# Substitutions in an antibody Fv designed against a bacterial antibiotic biosynthesis monooxygenase

Target, antibiotic biosynthesis monooxygenase: MSVFMISYQVADEGVAEVVEAIEKAFAAVDAQRPDGIRYAYLRRAGGTEFVALLELADGVENPLPGLAEARRLQATVARWAVGPAPAPQPFDVLGDYRMRG

Starting Fv, with heavy (HC) and light (LC) chains each numbered sequentially: VH: EVQLVQSGAEVKKPGESLKISCKGSGYSFDDLFIGWVRQMPGKGLEWMGIIDLEDSHTRYSPSFQGQVTISADKSITTAYLQWSSLKASDTAMYYCARRVETVKTIETYWGQGTLVTVSS VL: DIVMTQTPLSSPVTLGQPASISCRSSQSSYYLFMKNGASWLQQRPGQPPRLLIYKASKRSSGVPDRFSGSGAGTDFTLKISRVEAEDVGVYYCMQFSPTSMTFGGGTKVEIK

Here is the predicted structure of the unmutated complex.
């Protein structure tokens, strides 16, 4: 079971819009409480780089395409991303401990 | 049933303006993205652009940037394709398409097409 | 831009025989952490395009099971196990996202 990571750099003028889209997407995820998903979105402090992490339990379909706010986040990032969109990269979890709870 | 209904066929002269429409309807209409596609006589499908009906943000294919205007009216779930000055080479069939995605399915629905003929 | 290349351009087929159409994209694309699977469209003469296959291999509602799709990443295939007269038309592979659409050049299937 792997964590997938995507990273983006966003043009300065788009950062506020991307942050708002992230907040709306996570409000929708928190409301829907989809099973079998771990999801995080990070921004470099004071910067324009963003990292998203996703882990799905075995056999779980990715629920994000079913959330309008997640689709809107993807479109907003595409609007403001600098450079080519990176492919999701798999990572092995070597350890974790109470990351935010 | 989800449907995209386009405005009727048009016969125009070079230099005239034109705005054609694509209206979404149906029992389960929640997709906010509409794409426009050109098909020249005897040719394949060409993407022209896509619009987000929520905020009217548009993205154009490089071949069509500056050649047409795509717009929308969210209140009636309608997208538009507009020329300020038609050319004979704009003679084609124009389709709209929308993507509907749920957790379990991805569907693409197509309008019936609008034939635009530009000739003297 | 991602380019989708279809082969063959024309597929004349005897009734009841199989047809196979290939589509290759110039690179993998992704949507919400998932690889985009190609969709396949059928355009019968004089008609708008119709969705046959989505997510590379899933049949749209009302599509006969003689149509099947396969592939992942950049290589996709549409097969018609036994071509019928109503299958005459042009077939397109496609990827459609909220930000772009990409089509293959089309494959004309006709009865010889």
């Amino acid at each position: 079971m792997s964590v997938f990571m995507i990273s983006y750099q966003v043009a300065d003028e788009g950062v506020a819009e991307v942050v708002e889209a992230i907040e709306k997407a996570f409000a929708a995820v928190d409301a829907q409480r989809p099973d079998g998903i771990r999801y995080a979105y990070l921004r470099r402090a004071g910067g324009t780089e963003f990292v998203a992490l996703l882990e799905l339990a075995d056999g779980v379909e990715n629920p994000l395409p079913g959330l309008a706010e997640a689709r809107r986040l993807q479109a907003t990032v595409a609007r403001w991303a600098v450079g080519p969109a990176p492919a999701p990269q798999p990572f092995d979890v070597l350890g974790d401990y109470r990351m935010r709870g | 049933e989800v449907q995209l209904v386009q405005s009727g066929a048009e016969v125009k002269k070079p230099g005239e303006s034109l705005k054609i429409s694509c209206k979404g309807s149906g029992y389960s209409f929640d997709d906010l993205f509409i794409g426009w596609v050109r098909q020249m006589p005897g040719k394949g499908l060409e993407w022209m652009g896509i619009i987000d009906l929520e905020d009217s943000h548009t993205r154009y294919s490089p071949s069509f940037q500056g050649q047409v205007t795509i717009s929308a009216d969210k209140s009636i779930t309608t997208a538009y394709l507009q020329w300020s000055s038609l050319k004979a080479s704009d003679t084609a069939m124009y389709y709209c398409a929308r993507r509907v995605e749920t957790v379990k399915t991805i569907e693409t629905y197509w309008g019936q097409g609008t034939l635009v003929t530009v000739s003297s | 831009d991602i380019v989708m290349t279809q082969t063959p351009l024309s597929s004349p087929v005897t009734l009841g025989q199989p047809a196979s159409i290939s589509c290759r994209s110039s690179q993998s694309s992704y949507y919400l952490f998932m690889k985009n699977g190609a969709s396949w469209l059928q355009q019968r003469p004089g008609q708008p395009p119709r969705l046959l296959i989505y997510k590379a291999s899933k049949r749209s509602s009302g599509v006969p099971d003689r149509f099947s799709g396969s592939g992942a990443g950049t290589d996709f295939t549409l097969k018609i196990s036994r071509v019928e007269a109503e299958d005459v038309g042009v077939y397109y592979c496609m990827q459609f996202s909220p930000t772009s659409m990409t089509f293959g050049g089309g494959t004309k299937v006709e009865i010889k």

All structures, and every gain or loss described here, were computed rather than measured.

## 1. HC E101V, LC S97T, LC P98V

With HC E101V in CDR-H3 and LC S97T and P98V in CDR-L3, the modelled interface improved. LC P98 had only grazed target A75, whereas valine packed against the helical target residues Q74, A75 and A78. HC residue 101 exchanged target P65 for R71, and LC residue 97 still made no stable contact. The added nonpolar packing may have helped, although no substitution was tested alone. This candidate became the template, the design on which further substitutions were made.

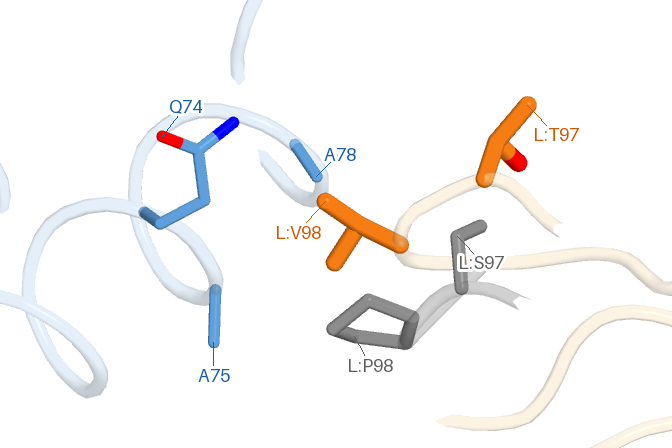
LC P98V and S97T with target Q74, A75 and A78, the old binder overlaid on the new pose (old side chains gray, new orange, target blue). These views use one predicted model apiece and draw its polar contacts as dashes; the discussion ignores those that don't recur across predictions.

## 2. LC F33N

LC F33N, in CDR-L1, gave a much poorer predicted binder. Phenylalanine had covered the target strand residues F4, I6, A52 and L54, along with P88, while asparagine reached only L54 and P88. A small polar amide probably suited this hydrophobic patch poorly.

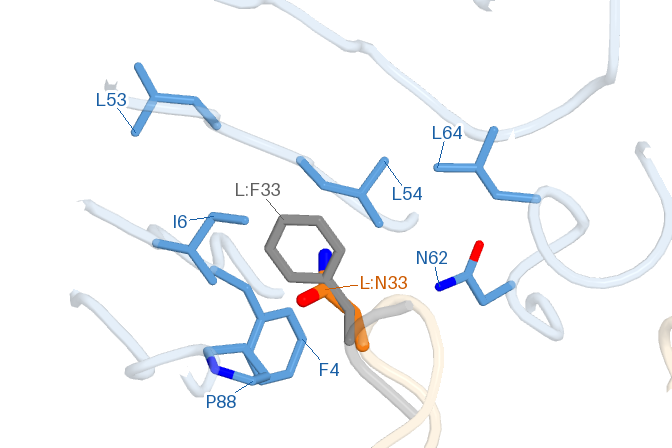
LC F33N with target F4, I6, L54 and P88.

## 3. HC D30R, LC L32T, LC F33L

Combining HC D30R with LC L32T and F33L made the Fv far less likely to bind, by the model. In the template, HC D30 of CDR-H1 formed a salt bridge with target R71, and LC L32 of CDR-L1 nestled among target L64, P65, A70, R71 and Q74. The candidate could not be placed reliably, so charge repulsion and reduced hydrophobic packing remained only plausible causes.

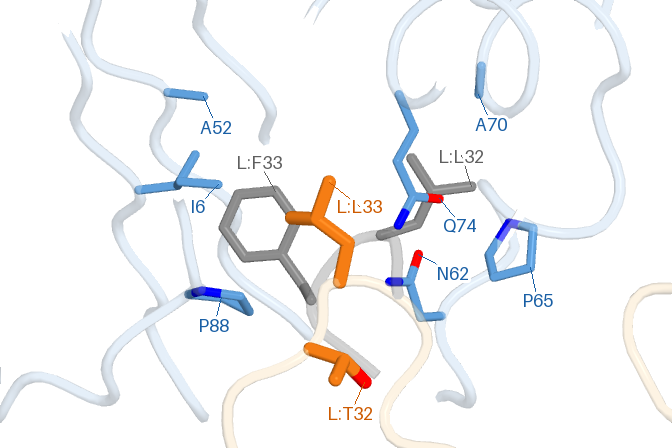
LC F33L and L32T with target I6, A52, P65, A70 and Q74.

## 4. HC V103L, LC L32W, LC F33N

The candidate carrying HC V103L, LC L32W and LC F33N came out far behind in the prediction. HC V103 of CDR-H3 had rested on the target loop residues E61 and P63, but no dependable pose emerged for comparison. LC F33N had been damaging alone and may have been sufficient here.

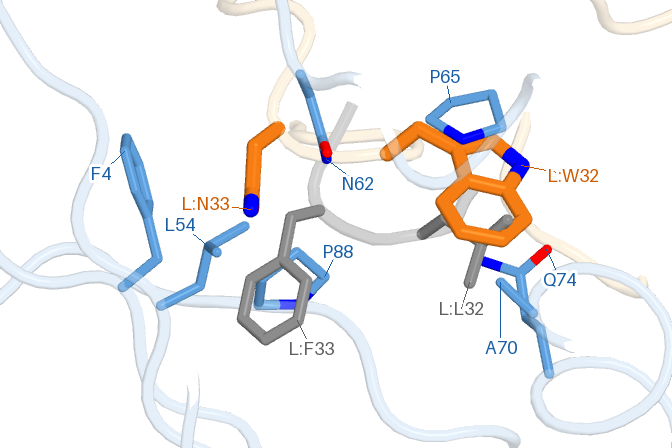
LC L32W and F33N with target F4, L54, P65, A70 and Q74.

## 5. HC V103I, LC L32R, LC V98Y

With HC V103I, LC L32R and LC V98Y, the Fv was predicted to bind much worse. Its placement was uncertain. Both original LC residues had packed against the helix around target Q74, where a charged side chain or a bulky ring may have been hard to accommodate.

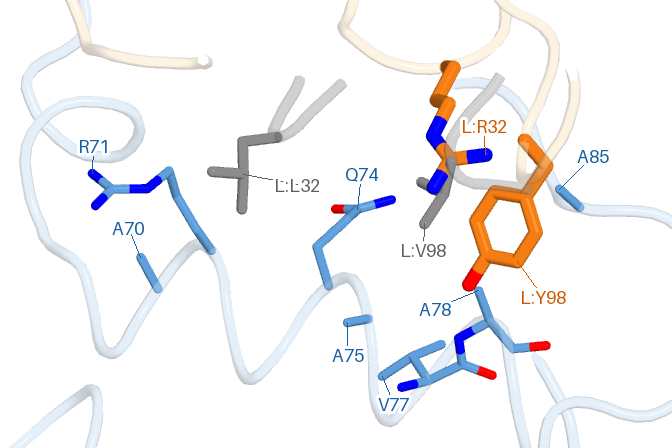
LC L32R and V98Y, overlaid on the template's pose, with target A70, R71, Q74, A75 and A78.

## 6. HC V103L, LC Y30D, LC Y31S

HC V103L together with LC Y30D and Y31S produced a far poorer predicted binder. In CDR-L1, Y30 had lain against target A87 and P88, and Y31 against target R71 and Q74. Removing both rings may have cost packing, but the new contacts could not be established.

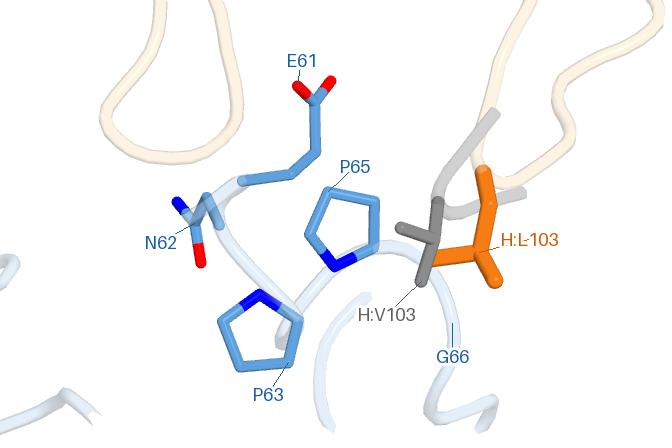
HC V103L with target E61, N62, P63, P65 and G66.

## 7. HC E54Y, LC Y30D, LC L32W

The modelled interface deteriorated with HC E54Y, LC Y30D and LC L32W. In CDR-H2, Y54 contacted target R72 as glutamate had, while LC D30 lost hold of the target. LC W32 touched target I6 and Q74, giving up most of leucine's packing and its backbone hydrogen bonds to target N62 and Q74. The salt bridge between HC D31 and target R71 also disappeared.

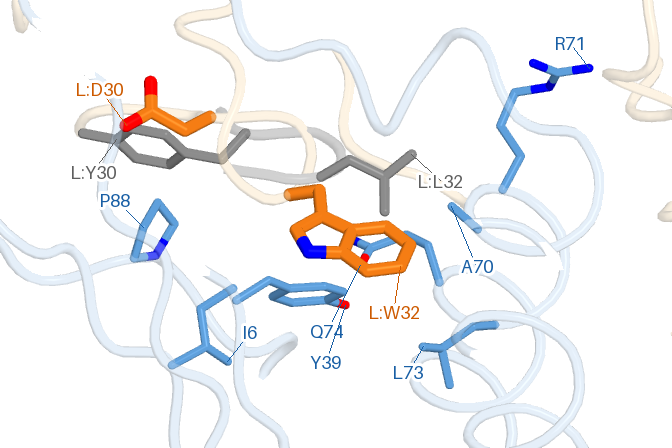
LC L32W and Y30D with target I6, R71, Q74 and P88.

## 8. HC D31Y, HC V103R, LC Y30H

The candidate with HC D31Y, HC V103R and LC Y30H was much less likely to bind, by the model. HC Y31 in CDR-H1 still packed against target R71 but could not pair with its charge. HC R103 traded target E61 for G66, and LC H30 kept target P88 but not A87. Any of these changes could have contributed.

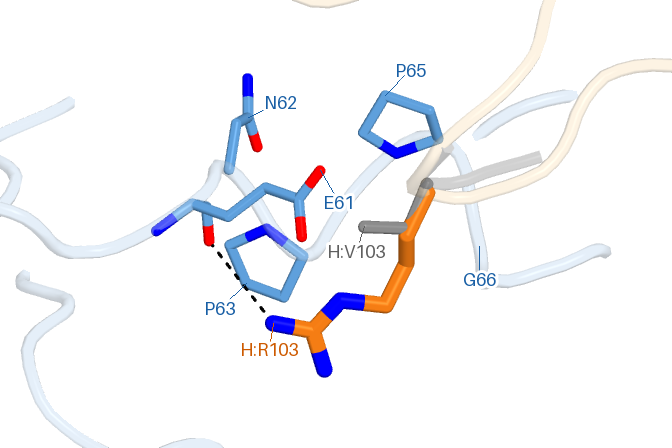
HC V103R with target E61, P63 and G66.

## 9. LC Y30E

LC Y30E alone came out behind in the prediction. Glutamate made no lasting target contact, the pose shifted, and neighbouring LC Y31 left target R71 and Q74. A carboxylate was presumably a poor replacement for a ring against the nonpolar target residues A87 and P88.

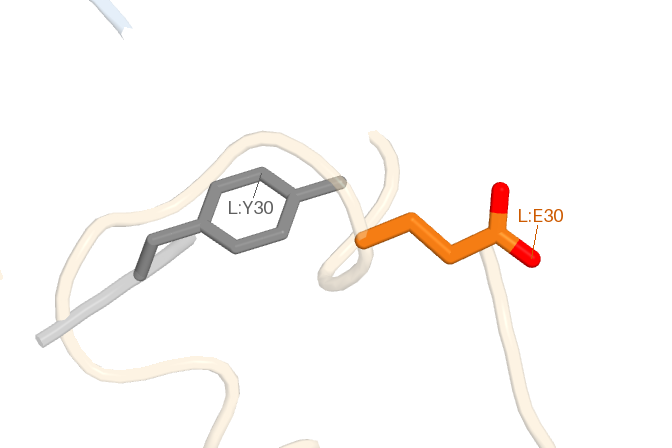
LC Y30E, the old binder overlaid on the new pose, with no target residue near enough to draw.

## 10. LC L32Q

The LC L32Q candidate was predicted to bind worse. Glutamine retained target L64, A70 and Q74 and hydrogen-bonded to the A70 backbone. However, packing against target P65 and R71 was lost, as were the original backbone hydrogen bonds. The new polar contact apparently did not compensate for leucine's fit.

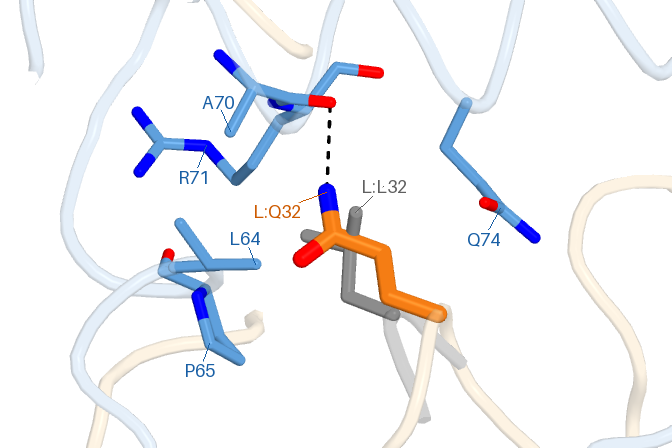
LC L32Q with target L64, P65, A70, R71 and Q74.

## 11. HC H57F, HC V103L, LC L32W

With HC H57F, HC V103L and LC L32W, the modelled interface deteriorated sharply. F57 in CDR-H2 preserved the contact with target R79, and HC L103 swapped target E61 for G66. LC W32 lost target L64, R71 and the backbone hydrogen bonds, suggesting that the larger ring seated the loop less well.

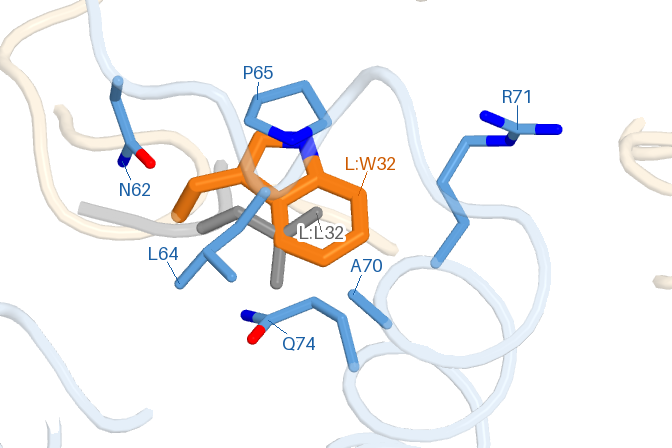
LC L32W with target N62, L64, P65, A70, R71 and Q74.

## 12. HC D52K

HC D52K, in CDR-H2, left the Fv far less likely to bind, by the model. Aspartate had formed a salt bridge with target R72. No reliable pose was found with lysine, probably because attraction had been replaced by repulsion.

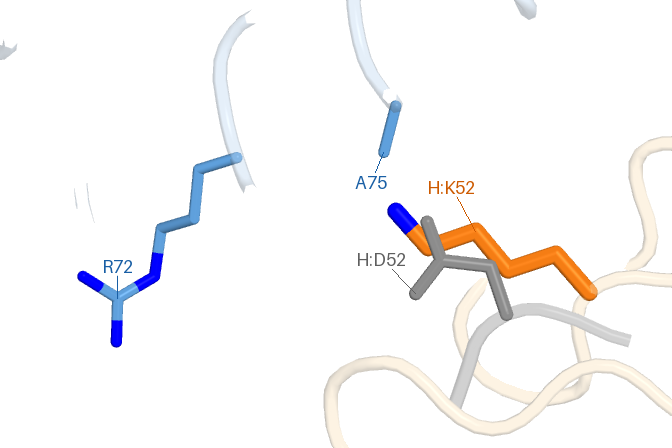
HC D52K with target R72 and A75.

## 13. LC Y31V

LC Y31V yielded a better predicted binder and became the template. Tyrosine had packed against target R71 and Q74, whereas valine merely brushed P65 and Q74. Meanwhile, LC Y30 gained a backbone hydrogen bond to target Q74 and LC F33 reached target L64, although LC V98 lost target Q74 and A78. The smaller residue may have let CDR-L1 settle, since its own contacts did not explain the gain.

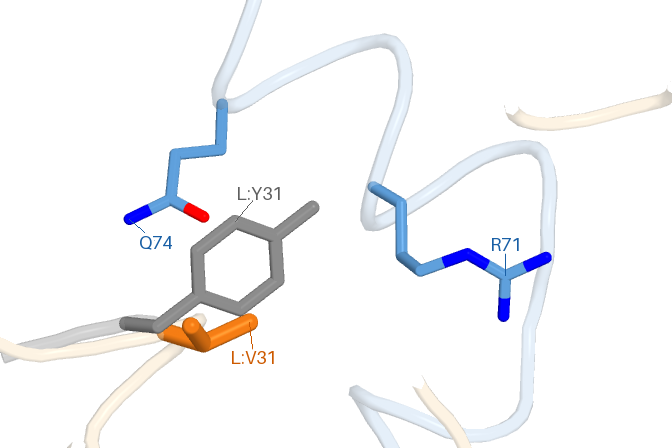
LC Y31V with target R71 and Q74.

## 14. LC L32W, LC F33N, LC K58R

The combination of LC L32W, F33N and K58R came out far behind in the prediction. W32 kept leucine's packing partners but lost the backbone hydrogen bond to target N62. N33 hydrogen-bonded to target N62 and left most of the hydrophobic patch, while R58 in CDR-L2, like lysine, made no stable contact. A salt bridge from HC K104 to target E61 was also lost. The result was consistent with that of F33N alone.

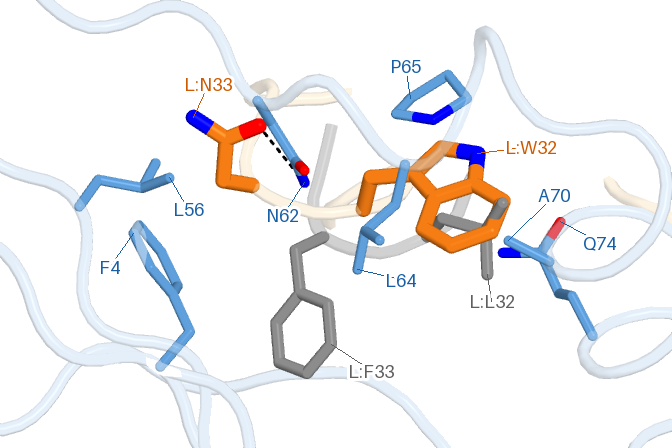
LC L32W and F33N with target F4, L56, N62, L64 and Q74.

## 15. HC H57Y, LC M34S, LC T99L

With HC H57Y, LC M34S and LC T99L, the Fv was predicted to bind better, and all three entered the template. HC Y57 stayed against target R79. In CDR-L1, S34 replaced methionine's contact with target P65 by a hydrogen bond to N62. In CDR-L3, L99 packed against target A78 and R79, where threonine had scarcely reached A78. LC L32 also regained its backbone hydrogen bond to target Q74. The individual contributions were not separated.

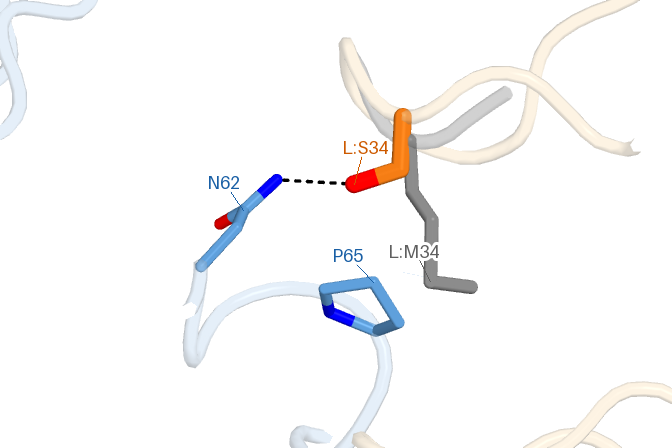
LC M34S with target N62 and P65.

## 16. LC Y30N

LC Y30N gave a much poorer predicted binder. Asparagine retained the backbone hydrogen bond to target Q74 and the contact with P88, but lost A87. The ring's broad surface probably mattered, although this modest change in contacts did not fully explain so large a decline.

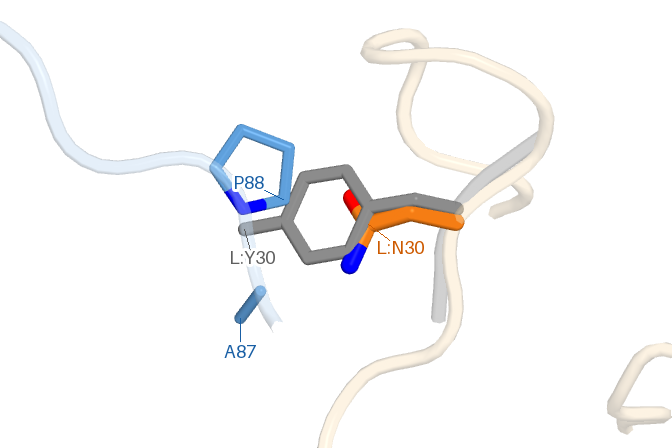
LC Y30N with target A87 and P88.

## 17. HC D31A, HC D55S, HC R59Y

The candidate bearing HC D31A, D55S and R59Y was predicted to bind worse. The salt bridges from D31 to target R71 and from D55 in CDR-H2 to target R79 vanished, and residue 59 lost its marginal contacts. Target R79 also parted from HC D52 and LC L99. Weaker charge pairing was a likely cause.

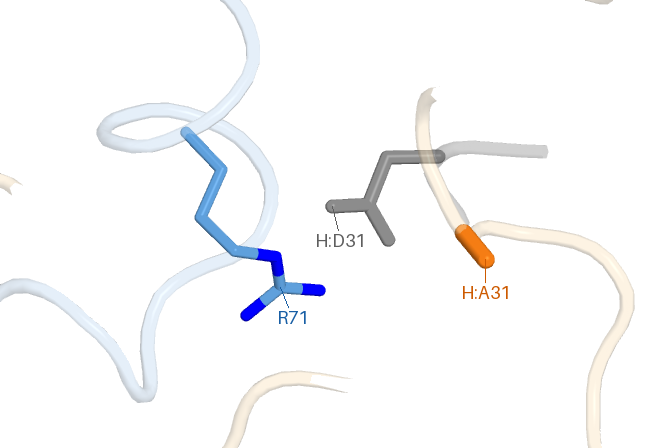
HC D31A with target R71.

## Final design and target preferences

Candidate 15 was the best design overall, carrying HC H57Y and E101V and LC Y31V, M34S, S97T, P98V and T99L. It came out far ahead of the starting Fv in the prediction, with moderate confidence in its modelled interface.

Final Fv: VH: EVQLVQSGAEVKKPGESLKISCKGSGYSFDDLFIGWVRQMPGKGLEWMGIIDLEDSYTRYSPSFQGQVTISADKSITTAYLQWSSLKASDTAMYYCARRVVTVKTIETYWGQGTLVTVSS VL: DIVMTQTPLSSPVTLGQPASISCRSSQSSYVLFSKNGASWLQQRPGQPPRLLIYKASKRSSGVPDRFSGSGAGTDFTLKISRVEAEDVGVYYCMQFTVLSMTFGGGTKVEIK

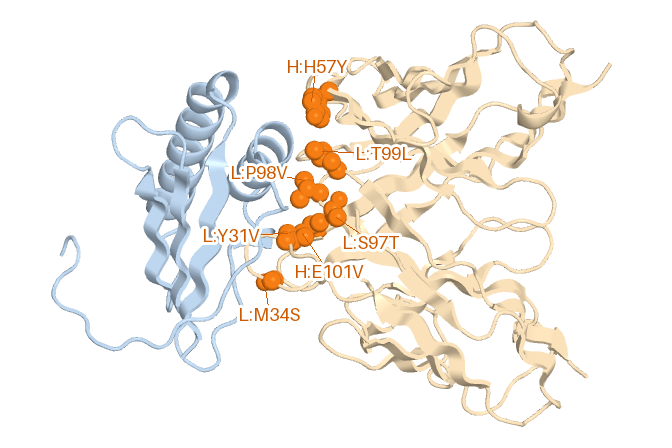
The final complex, with the target pale blue, the binder pale orange and side chains that differ from the start as orange spheres.

The predictions favored a hydrophobic anchor in CDR-L1: tyrosine at LC 30 against target A87 and P88, leucine at LC 32 between target L64 and Q74, and phenylalanine at LC 33 on the target's strand patch. They also favored aspartates at HC 30, 31, 52 and 55 facing target R71, R72 and R79, although only HC D52 was tested alone.

Gains arose around this core. Valine was preferred to tyrosine at LC 31, while aliphatic residues at HC 101, LC 98 and LC 99, serine at LC 34 and tyrosine at HC 57 were supported only in combinations. Every replacement of HC V103 fared poorly, but always alongside other substitutions. The predictions argued against polar or charged replacements in the anchor, tryptophan at LC 32, and removal or reversal of the negative charges facing the target's arginines.